# Minibinder substitutions against an aldolase

The target was an aldolase from Alphaproteobacteria.

Target sequence: MNTFDERKKGFESKYQRDQEVEFKVRANRNKLLAQWAAEILNPENIDEYIKEVRVSDLEKPGDDDIIDKLINDFEKKSVNISKEEIINKIELFESEARSIVSKQS

Starting binder: SLDEELRELIREFIKEFRKAPGEEIKELLKEAKEEFEEALEENGEDLADNPAINYFILMVAQVEEMIEEEENQ

A model of the two together, with the target as the first chain:
């Protein structure tokens, strides 16, 4: 029985279906950004760190929370990566995420 | 208000999501969606322009992507 499917139909029919691509792009962008940061920081649990970076973007719109988290994480490890470099990576990874999402069609 | 209910639901989900092992995340998301739908039904308002609704949808999409990644590995 697909009670989830029945609720999903009602949920999605009431909300913005044409934004689905943008949601997937943002999710993939954040994954790429988290992977990049993990490669630099080499945390003890890579998967857990990636999850925490992705979670930092969930509560509020905009990129401020994920940027602030990365700045703080880099500072704690004395990594010399500026806010401007983080913003540039966000733009790069958004472009790569759009390519990934578009190839699925 | 609906906005306050939805923002609290989002915060509570994120709190539990950070603690949960991967297998529990799918059930947590299902419960959050059920509470979201109940809140919408109780208020009976036009859903199209509510910012809290948009935040919830964005959160769900990102979490669903994470779930799909785990299921495909």
């Amino acid at each position: 029985m697909n009670t989830f499917d029945e609720r999903k139909k009602g949920f999605e029919s009431k909300y913005q279906r044409d934004q689905e691509v943008e949601f997937k792009v943002r999710a993939n962008r954040n994954k790429l950004l988290a992977q990049w940061a993990a490669e630099i920081l080499n945390p003890e649990n890579i998967d857990e760190y990636i999850k925490e970076v992705r979670v930092s973007d969930l509560e509020k719109p905009g990129d401020d929370d994920i940027i602030d988290k990365l700045i703080n994480d880099f500072e704690k490890k004395s990594v010399n990566i500026s806010k401007e470099e983080i913003i540039n990576k966000i733009e790069l990874f958004e472009s790569e995420a759009r390519s990934i999402v578009s190839k699925q069609s | 208000s609906l906005d306050e209910e939805l923002r609290e639901l989002i915060r509570e989900f994120i709190k539990e999501f950070r603690k949960a092992p991967g297998e529990e995340i799918k059930e947590l998301l299902k419960e959050a969606k059920e509470e979201f739908e109940e809140a919408l039904e109780e208020n009976g308002e036009d859903l199209a322009d509510n910012p809290a609704i948009n935040y919830f949808i964005l959160m769900v999409a990102q979490v669903e992507e994470m779930i799909e990644e785990e299921e495909n590995q």

All structures and binding effects here were predicted, not measured, and may be mistaken.

## Around target Tyr15 and Lys31

The first mutant had glutamate in place of binder Ala48 and lysine in place of Asn54, neither of which had touched the target consistently. The modelled interaction got stronger, and this became the reference, the design on which further substitutions were made. Glu48 lay against target Phe11 and Lys54 against target Tyr15. The longer side chains probably reached aromatic surface that the short ones had missed.

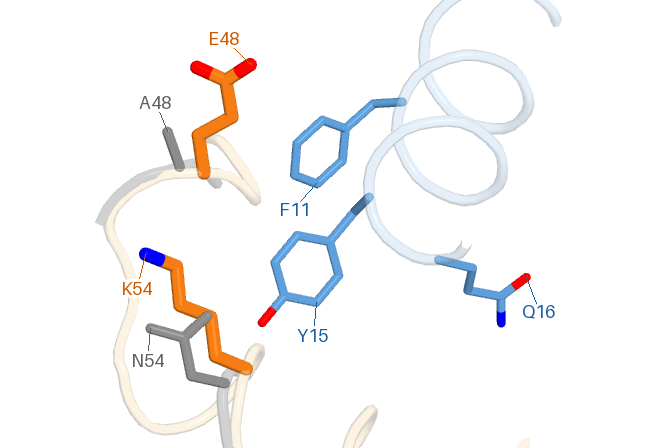
Glutamate at binder position 48 and lysine at 54 near target Phe11, Tyr15 and Gln16, with old side chains gray, new ones orange and target residues blue. Each close-up shows one of several predicted models, with close polar atoms joined by dashes; the text goes by what most predictions agree on, which may be fewer bonds.

Aspartate then went in place of Glu69, a helix 3 residue that formed salt bridges with target Lys31 and Arg54. The calculation favored it, and it was carried forward. Asp69 kept those bridges, while binder Met66 gained contact with target Lys51. The shorter acid may have held the same charge pairing with less flexibility to give up.

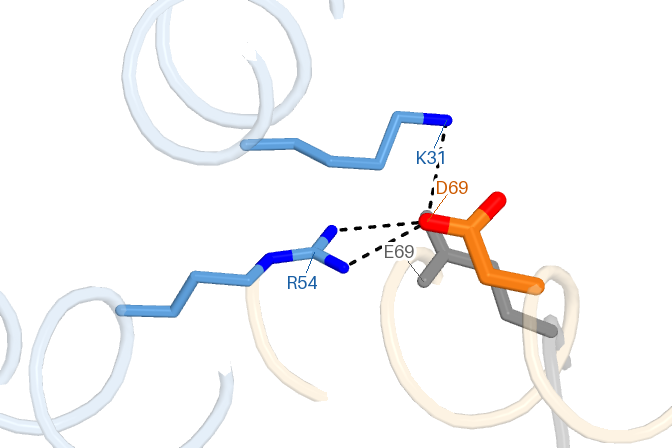
Aspartate in place of binder Glu69, with target Lys31 and Arg54.

## Helix 3 along target Phe23

Next came serine in place of binder Leu58, which rested on target Phe23 and Arg26, and tyrosine in place of the salt-bridging Asp69. The modelled interaction got much weaker. Ser58 reached only Phe23, and Tyr69 lay against target Lys31 and Ile50 without any charge pairing. Either the reduced hydrophobic bulk or the missing acid could have been responsible.

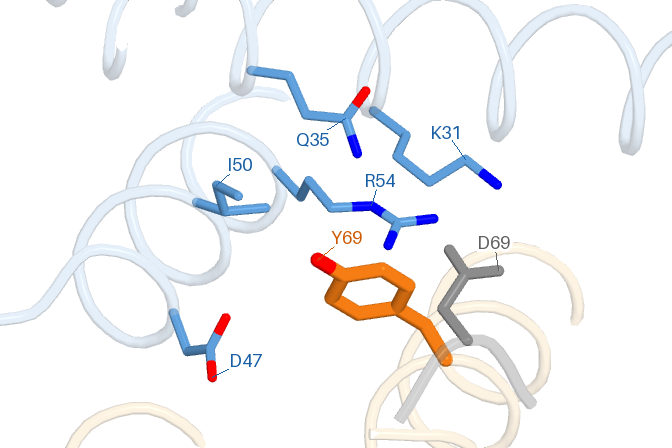
Tyrosine in place of binder Asp69, near target Lys31, Ile50 and Arg54.

Another mutant carried arginine in place of binder Ala61, which touched target Phe23, and glutamine in place of Met66, which lay along target Lys51 and Arg54. It was strongly disfavored by the calculation. Arg61 added contact with target Gln16 and a salt bridge to target Glu20, but Gln66 lost Lys51, and binder Leu58 left target Arg26. The new bridge apparently could not offset the disturbed packing.

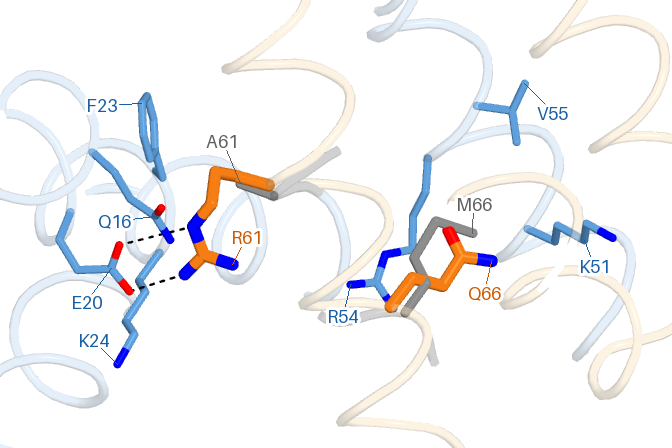
Arginine at binder position 61 and glutamine at 66, near target Glu20, Phe23, Lys51 and Arg54.

## Around target Tyr15 and Glu12

Phenylalanine in place of binder Ile10, a helix 1 residue touching target Glu59, was paired with glutamine in place of Lys54, which touched target Tyr15. The pair was expected to hurt considerably. Phe10 met target Leu58 instead of Glu59, and Gln54 stayed on Tyr15. The contacts gave no clear reason for so large a drop.

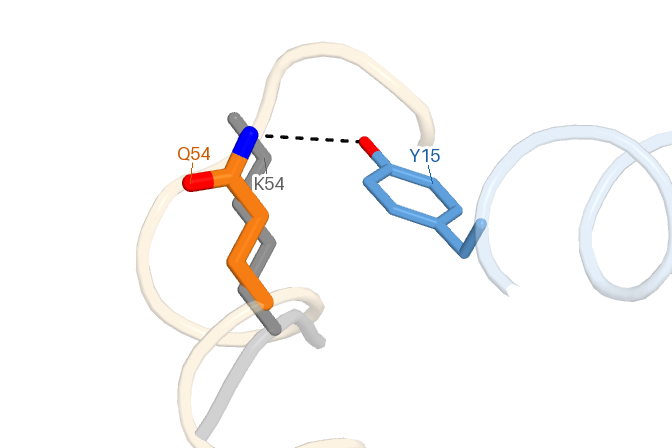
Glutamine in place of binder Lys54, beside target Tyr15.

In helix 2, lysine went in place of Phe36, which grazed target Glu12, and glutamine in place of Glu41, which sat near the similarly charged target Asp5. The modelled interaction weakened sharply. Neither new residue held a contact, and the binder shifted, parting its Phe17 from target Leu58 and its Lys54 from target Tyr15. Phe36 may have supported the binder's own fold, though it was never changed alone.

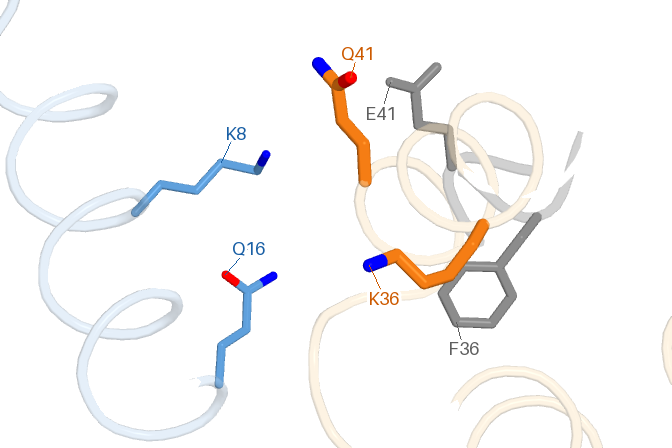
Lysine at binder position 36 and glutamine at 41, near target Lys8 and Gln16, with the old binder laid onto the new pose.

The following mutant had phenylalanine in place of binder Lys54, on target Tyr15, and leucine in place of Ile57, on target Tyr15 and Phe23. The modelled interaction strengthened, making this the new reference. Phe54 settled against target Gln19 and Phe23, and Leu57 touched only Phe23. Gathering nonpolar side chains around that ring plausibly mattered more than keeping Tyr15, although the two substitutions were not assessed separately.

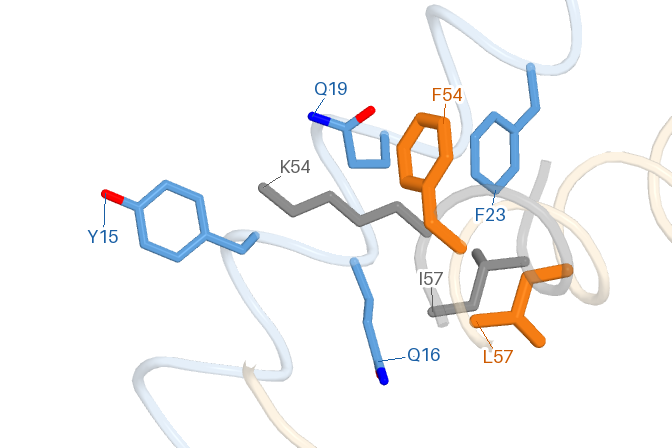
Phenylalanine at binder position 54 and leucine at 57, near target Tyr15, Gln19 and Phe23.

## The surface around target Leu58

Threonine was tried in place of binder Gln62, which packed against target Ala27 and Leu58 and hydrogen-bonded to target Asn30 and Asp57. The calculation strongly disfavored this single substitution. Thr62 only brushed the target and made no such hydrogen bonds, while helix 1 lost contacts with target Leu58 and Glu59. Threonine was probably too short to reach the partners of the glutamine amide.

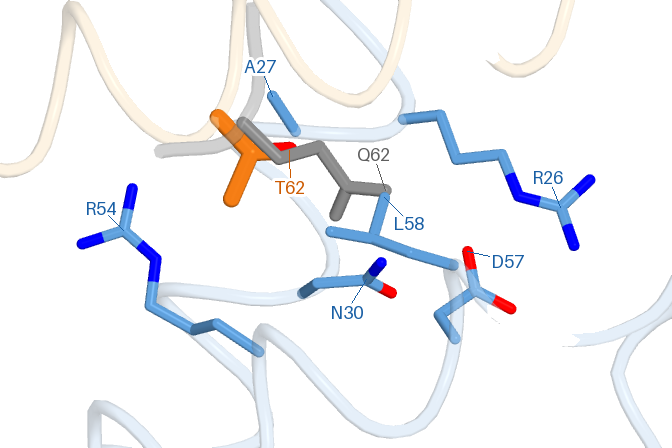
Threonine in place of binder Gln62, among target Ala27, Asn30, Asp57 and Leu58.

Isoleucine in place of binder Tyr55, which rested on target Pro61, was combined with glutamine in place of Met66, on target Lys51 and Arg54. The modelled interaction got weaker. Ile55 touched target Leu58, Lys60 and Pro61, but Gln66 scarcely reached Lys51, and the pose moved, costing helix 1 contacts with target Leu58 and Glu59. Aromatic rings often sit well on proline, so losing the tyrosine may have contributed.

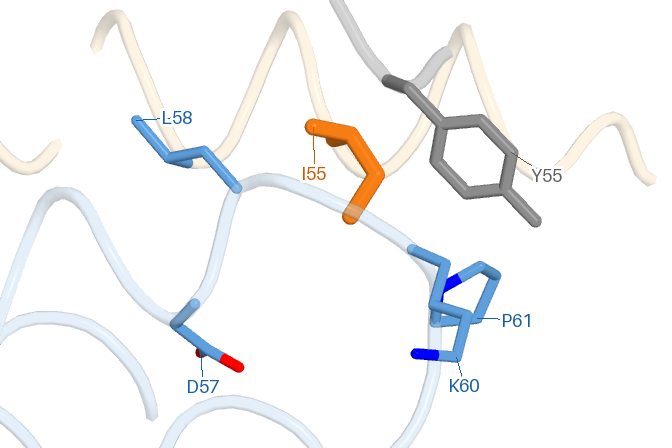
Isoleucine in place of binder Tyr55, near target Leu58, Lys60 and Pro61.

In helix 1, leucine went in place of Ile14, which lay on target Leu58 and Glu59. This was expected to hurt badly. Leu14 touched target Val55 and Leu58 instead, and binder Phe17 lost its hold on target Leu58. Since the two side chains are isomers, the position of the branch probably mattered here more than hydrophobicity alone.

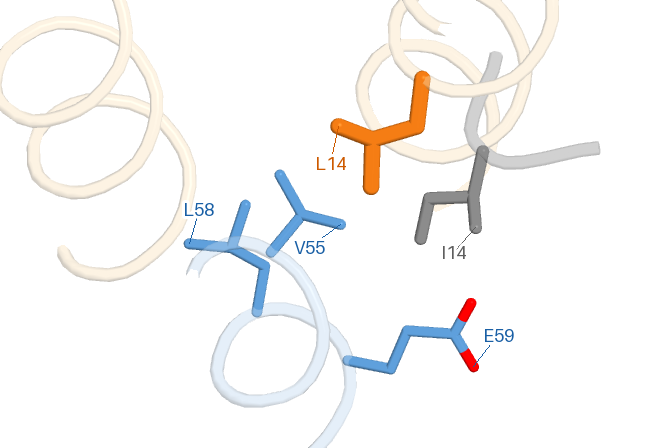
Leucine in place of binder Ile14, with target Val55, Leu58 and Glu59.

Further along that helix, leucine went in place of Phe17, which covered target Lys51, Val55 and Leu58. Lysine also went in place of Arg18, which touched Val55 and formed a salt bridge with target Glu52. The modelled interaction stayed about the same, and the reference was kept. The Glu52 bridge and the contact with Leu58 disappeared, but both new residues still met Val55. New backbone hydrogen bonds from binder Leu17 and Ala20 to target Lys51 may have compensated.

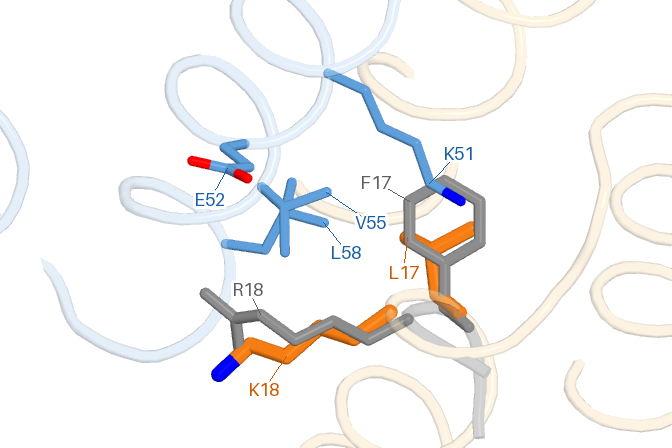
Leucine at binder position 17 and lysine at 18, near target Lys51, Glu52, Val55 and Leu58.

## Helix 3 between target Phe23 and Pro61

Tyrosine in place of binder Phe36, which by then had no lasting target contact, accompanied lysine in place of Phe54, on target Gln19 and Phe23. The calculation disfavored the mutant. Tyr36 just reached target Glu12, and Lys54 kept Phe23 but lost Gln19. This fitted a preference for a ring at position 54, without excluding an effect of Tyr36.

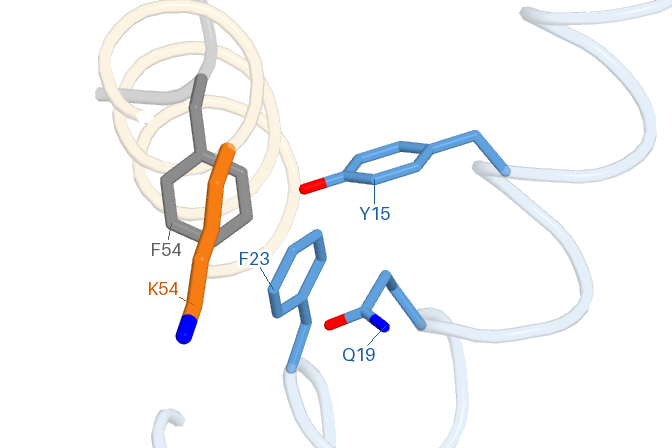
Lysine in place of binder Phe54, near target Tyr15, Gln19 and Phe23.

Lysine was next placed alone at binder position 55, where tyrosine had covered target Pro61. The modelled interaction became far weaker. Lys55 formed a salt bridge with target Asp57 and hydrogen bonds to the backbone of target Asp57 and Lys60, but it left Pro61 and approached the positive target Arg26. Helix 1 also lost packing. Charge repulsion and the missing ring probably outweighed the new polar bonds.

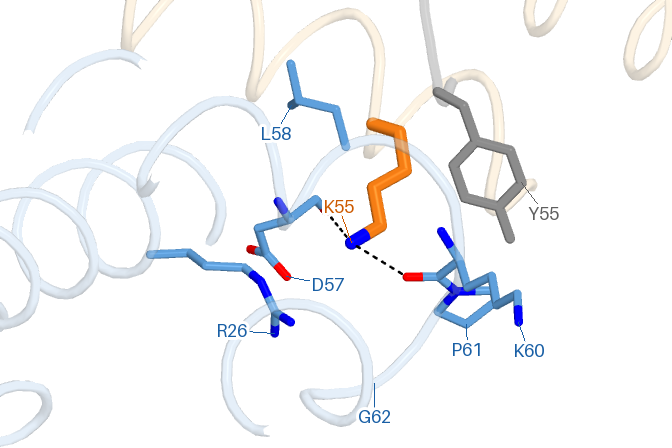
Lysine in place of binder Tyr55, near target Arg26, Asp57, Lys60 and Pro61.

Another mutant had lysine in place of binder Leu57, which touched target Phe23. It was expected neither to help nor to hurt, so the reference stood. Lys57 still lay against Phe23, presumably using its hydrocarbon stem while its charged tip stayed in water.

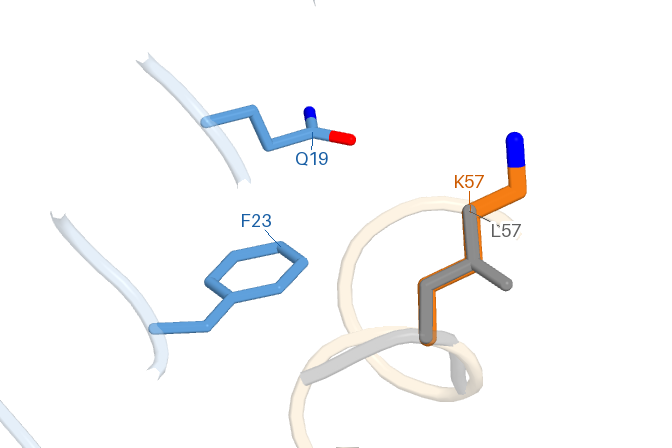
Lysine in place of binder Leu57, beside target Gln19 and Phe23.

## Helices 1 and 3 across the target face

Leucine in place of binder Ile14, on target Leu58 and Glu59, was retried with lysine in place of Pro21, a loop residue with no regular target contact. The calculation heavily disfavored the pair. Leu14 kept both partners this time, and Lys21 found none, so the contacts did not explain the result. The leucine, already costly alone, may have been sufficient.

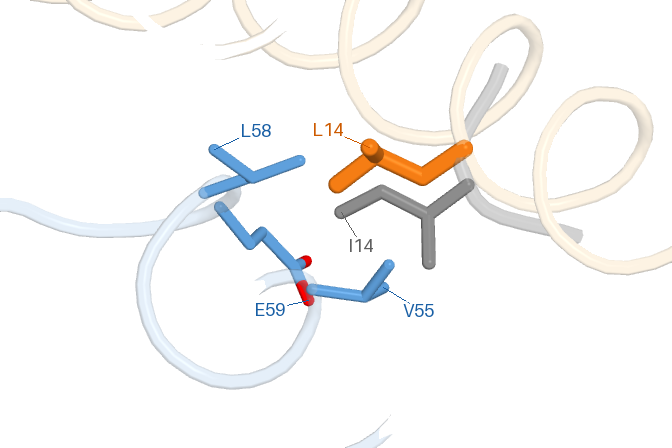
Leucine in place of binder Ile14, beside target Val55, Leu58 and Glu59.

Leucine in place of binder Phe54, on target Gln19 and Phe23, was joined by glutamine in place of Met66, on target Lys51 and Arg54. The modelled interaction got much weaker. In a shifted pose, Leu54 met target Phe11 instead, Gln66 touched Lys51 and hydrogen-bonded to Arg54, and helix 1 lost contacts with target Leu58 and Glu59. Every mutant containing Gln66 was disfavored, suggesting that methionine packed better, but each also carried another substitution.

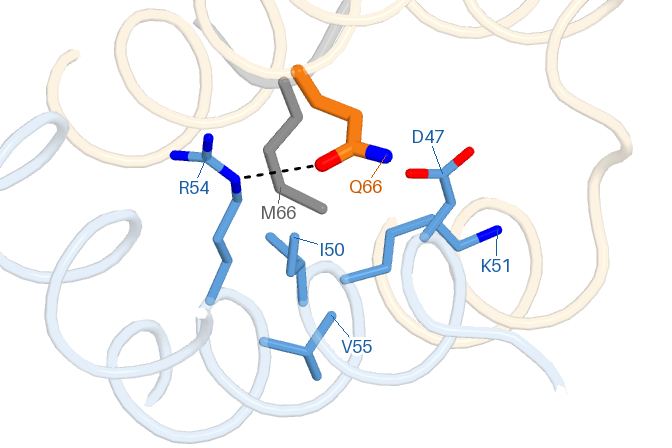
Glutamine in place of binder Met66, near target Lys51, Arg54 and Val55.

Leucine in place of binder Ile14, on target Leu58 and Glu59, was also paired with lysine in place of binder Leu58, on target Phe23 and Arg26. This was expected to hurt greatly. Leu14 retained its partners. Lys58 kept Phe23 and hydrogen-bonded to the backbone of target Asp57 and Lys60, but brought its positive charge close to Arg26. Repulsion may have added to the known cost of Leu14.

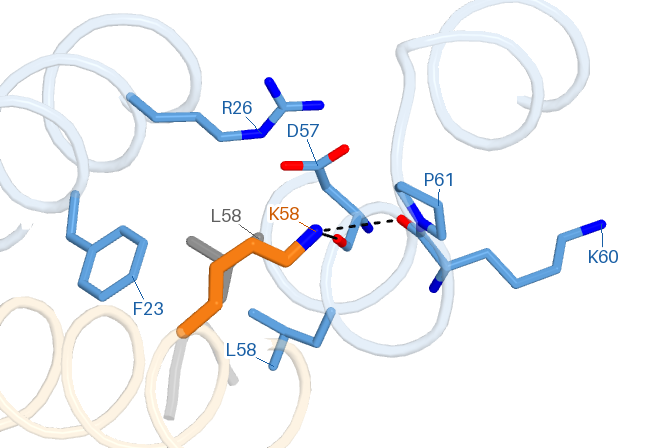
Lysine in place of binder Leu58, near target Phe23, Arg26, Asp57 and Lys60.

## The interface as a whole

The best design carried Glu48, Phe54, Leu57 and Asp69. The calculation favored it far above the starting binder and predicted its interface with confidence.

Final binder: SLDEELRELIREFIKEFRKAPGEEIKELLKEAKEEFEEALEENGEDLEDNPAIFYFLLMVAQVEEMIEDEENQ

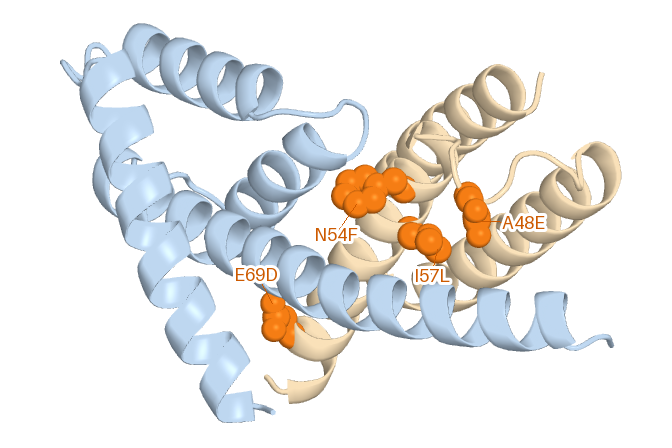
The final complex, with the target pale blue, the binder pale orange and side chains that differ from the start as orange spheres.

The predictions favored nonpolar cover over target Phe23 and Leu58, supported by well-placed polar groups. On binder helix 1, position 14 needed isoleucine rather than leucine against target Leu58 and Glu59, whereas positions 17 and 18 tolerated a conservative pair of substitutions over target Val55.

On binder helix 3, the clearest preferences were tyrosine at 55 on target Pro61, glutamine at 62 reaching target Asn30 and Asp57, and aspartate at 69 between target Lys31 and Arg54. Paired substitutions pointed less firmly to phenylalanine at 54, leucine at 58 and a small residue at 61 around target Phe23, and to methionine at 66 along target Lys51 and Arg54. Position 57 accepted either leucine or lysine.

The calculation argued against shortening binder Gln62, placing positive charge near target Arg26, and trading established packing for a new salt bridge.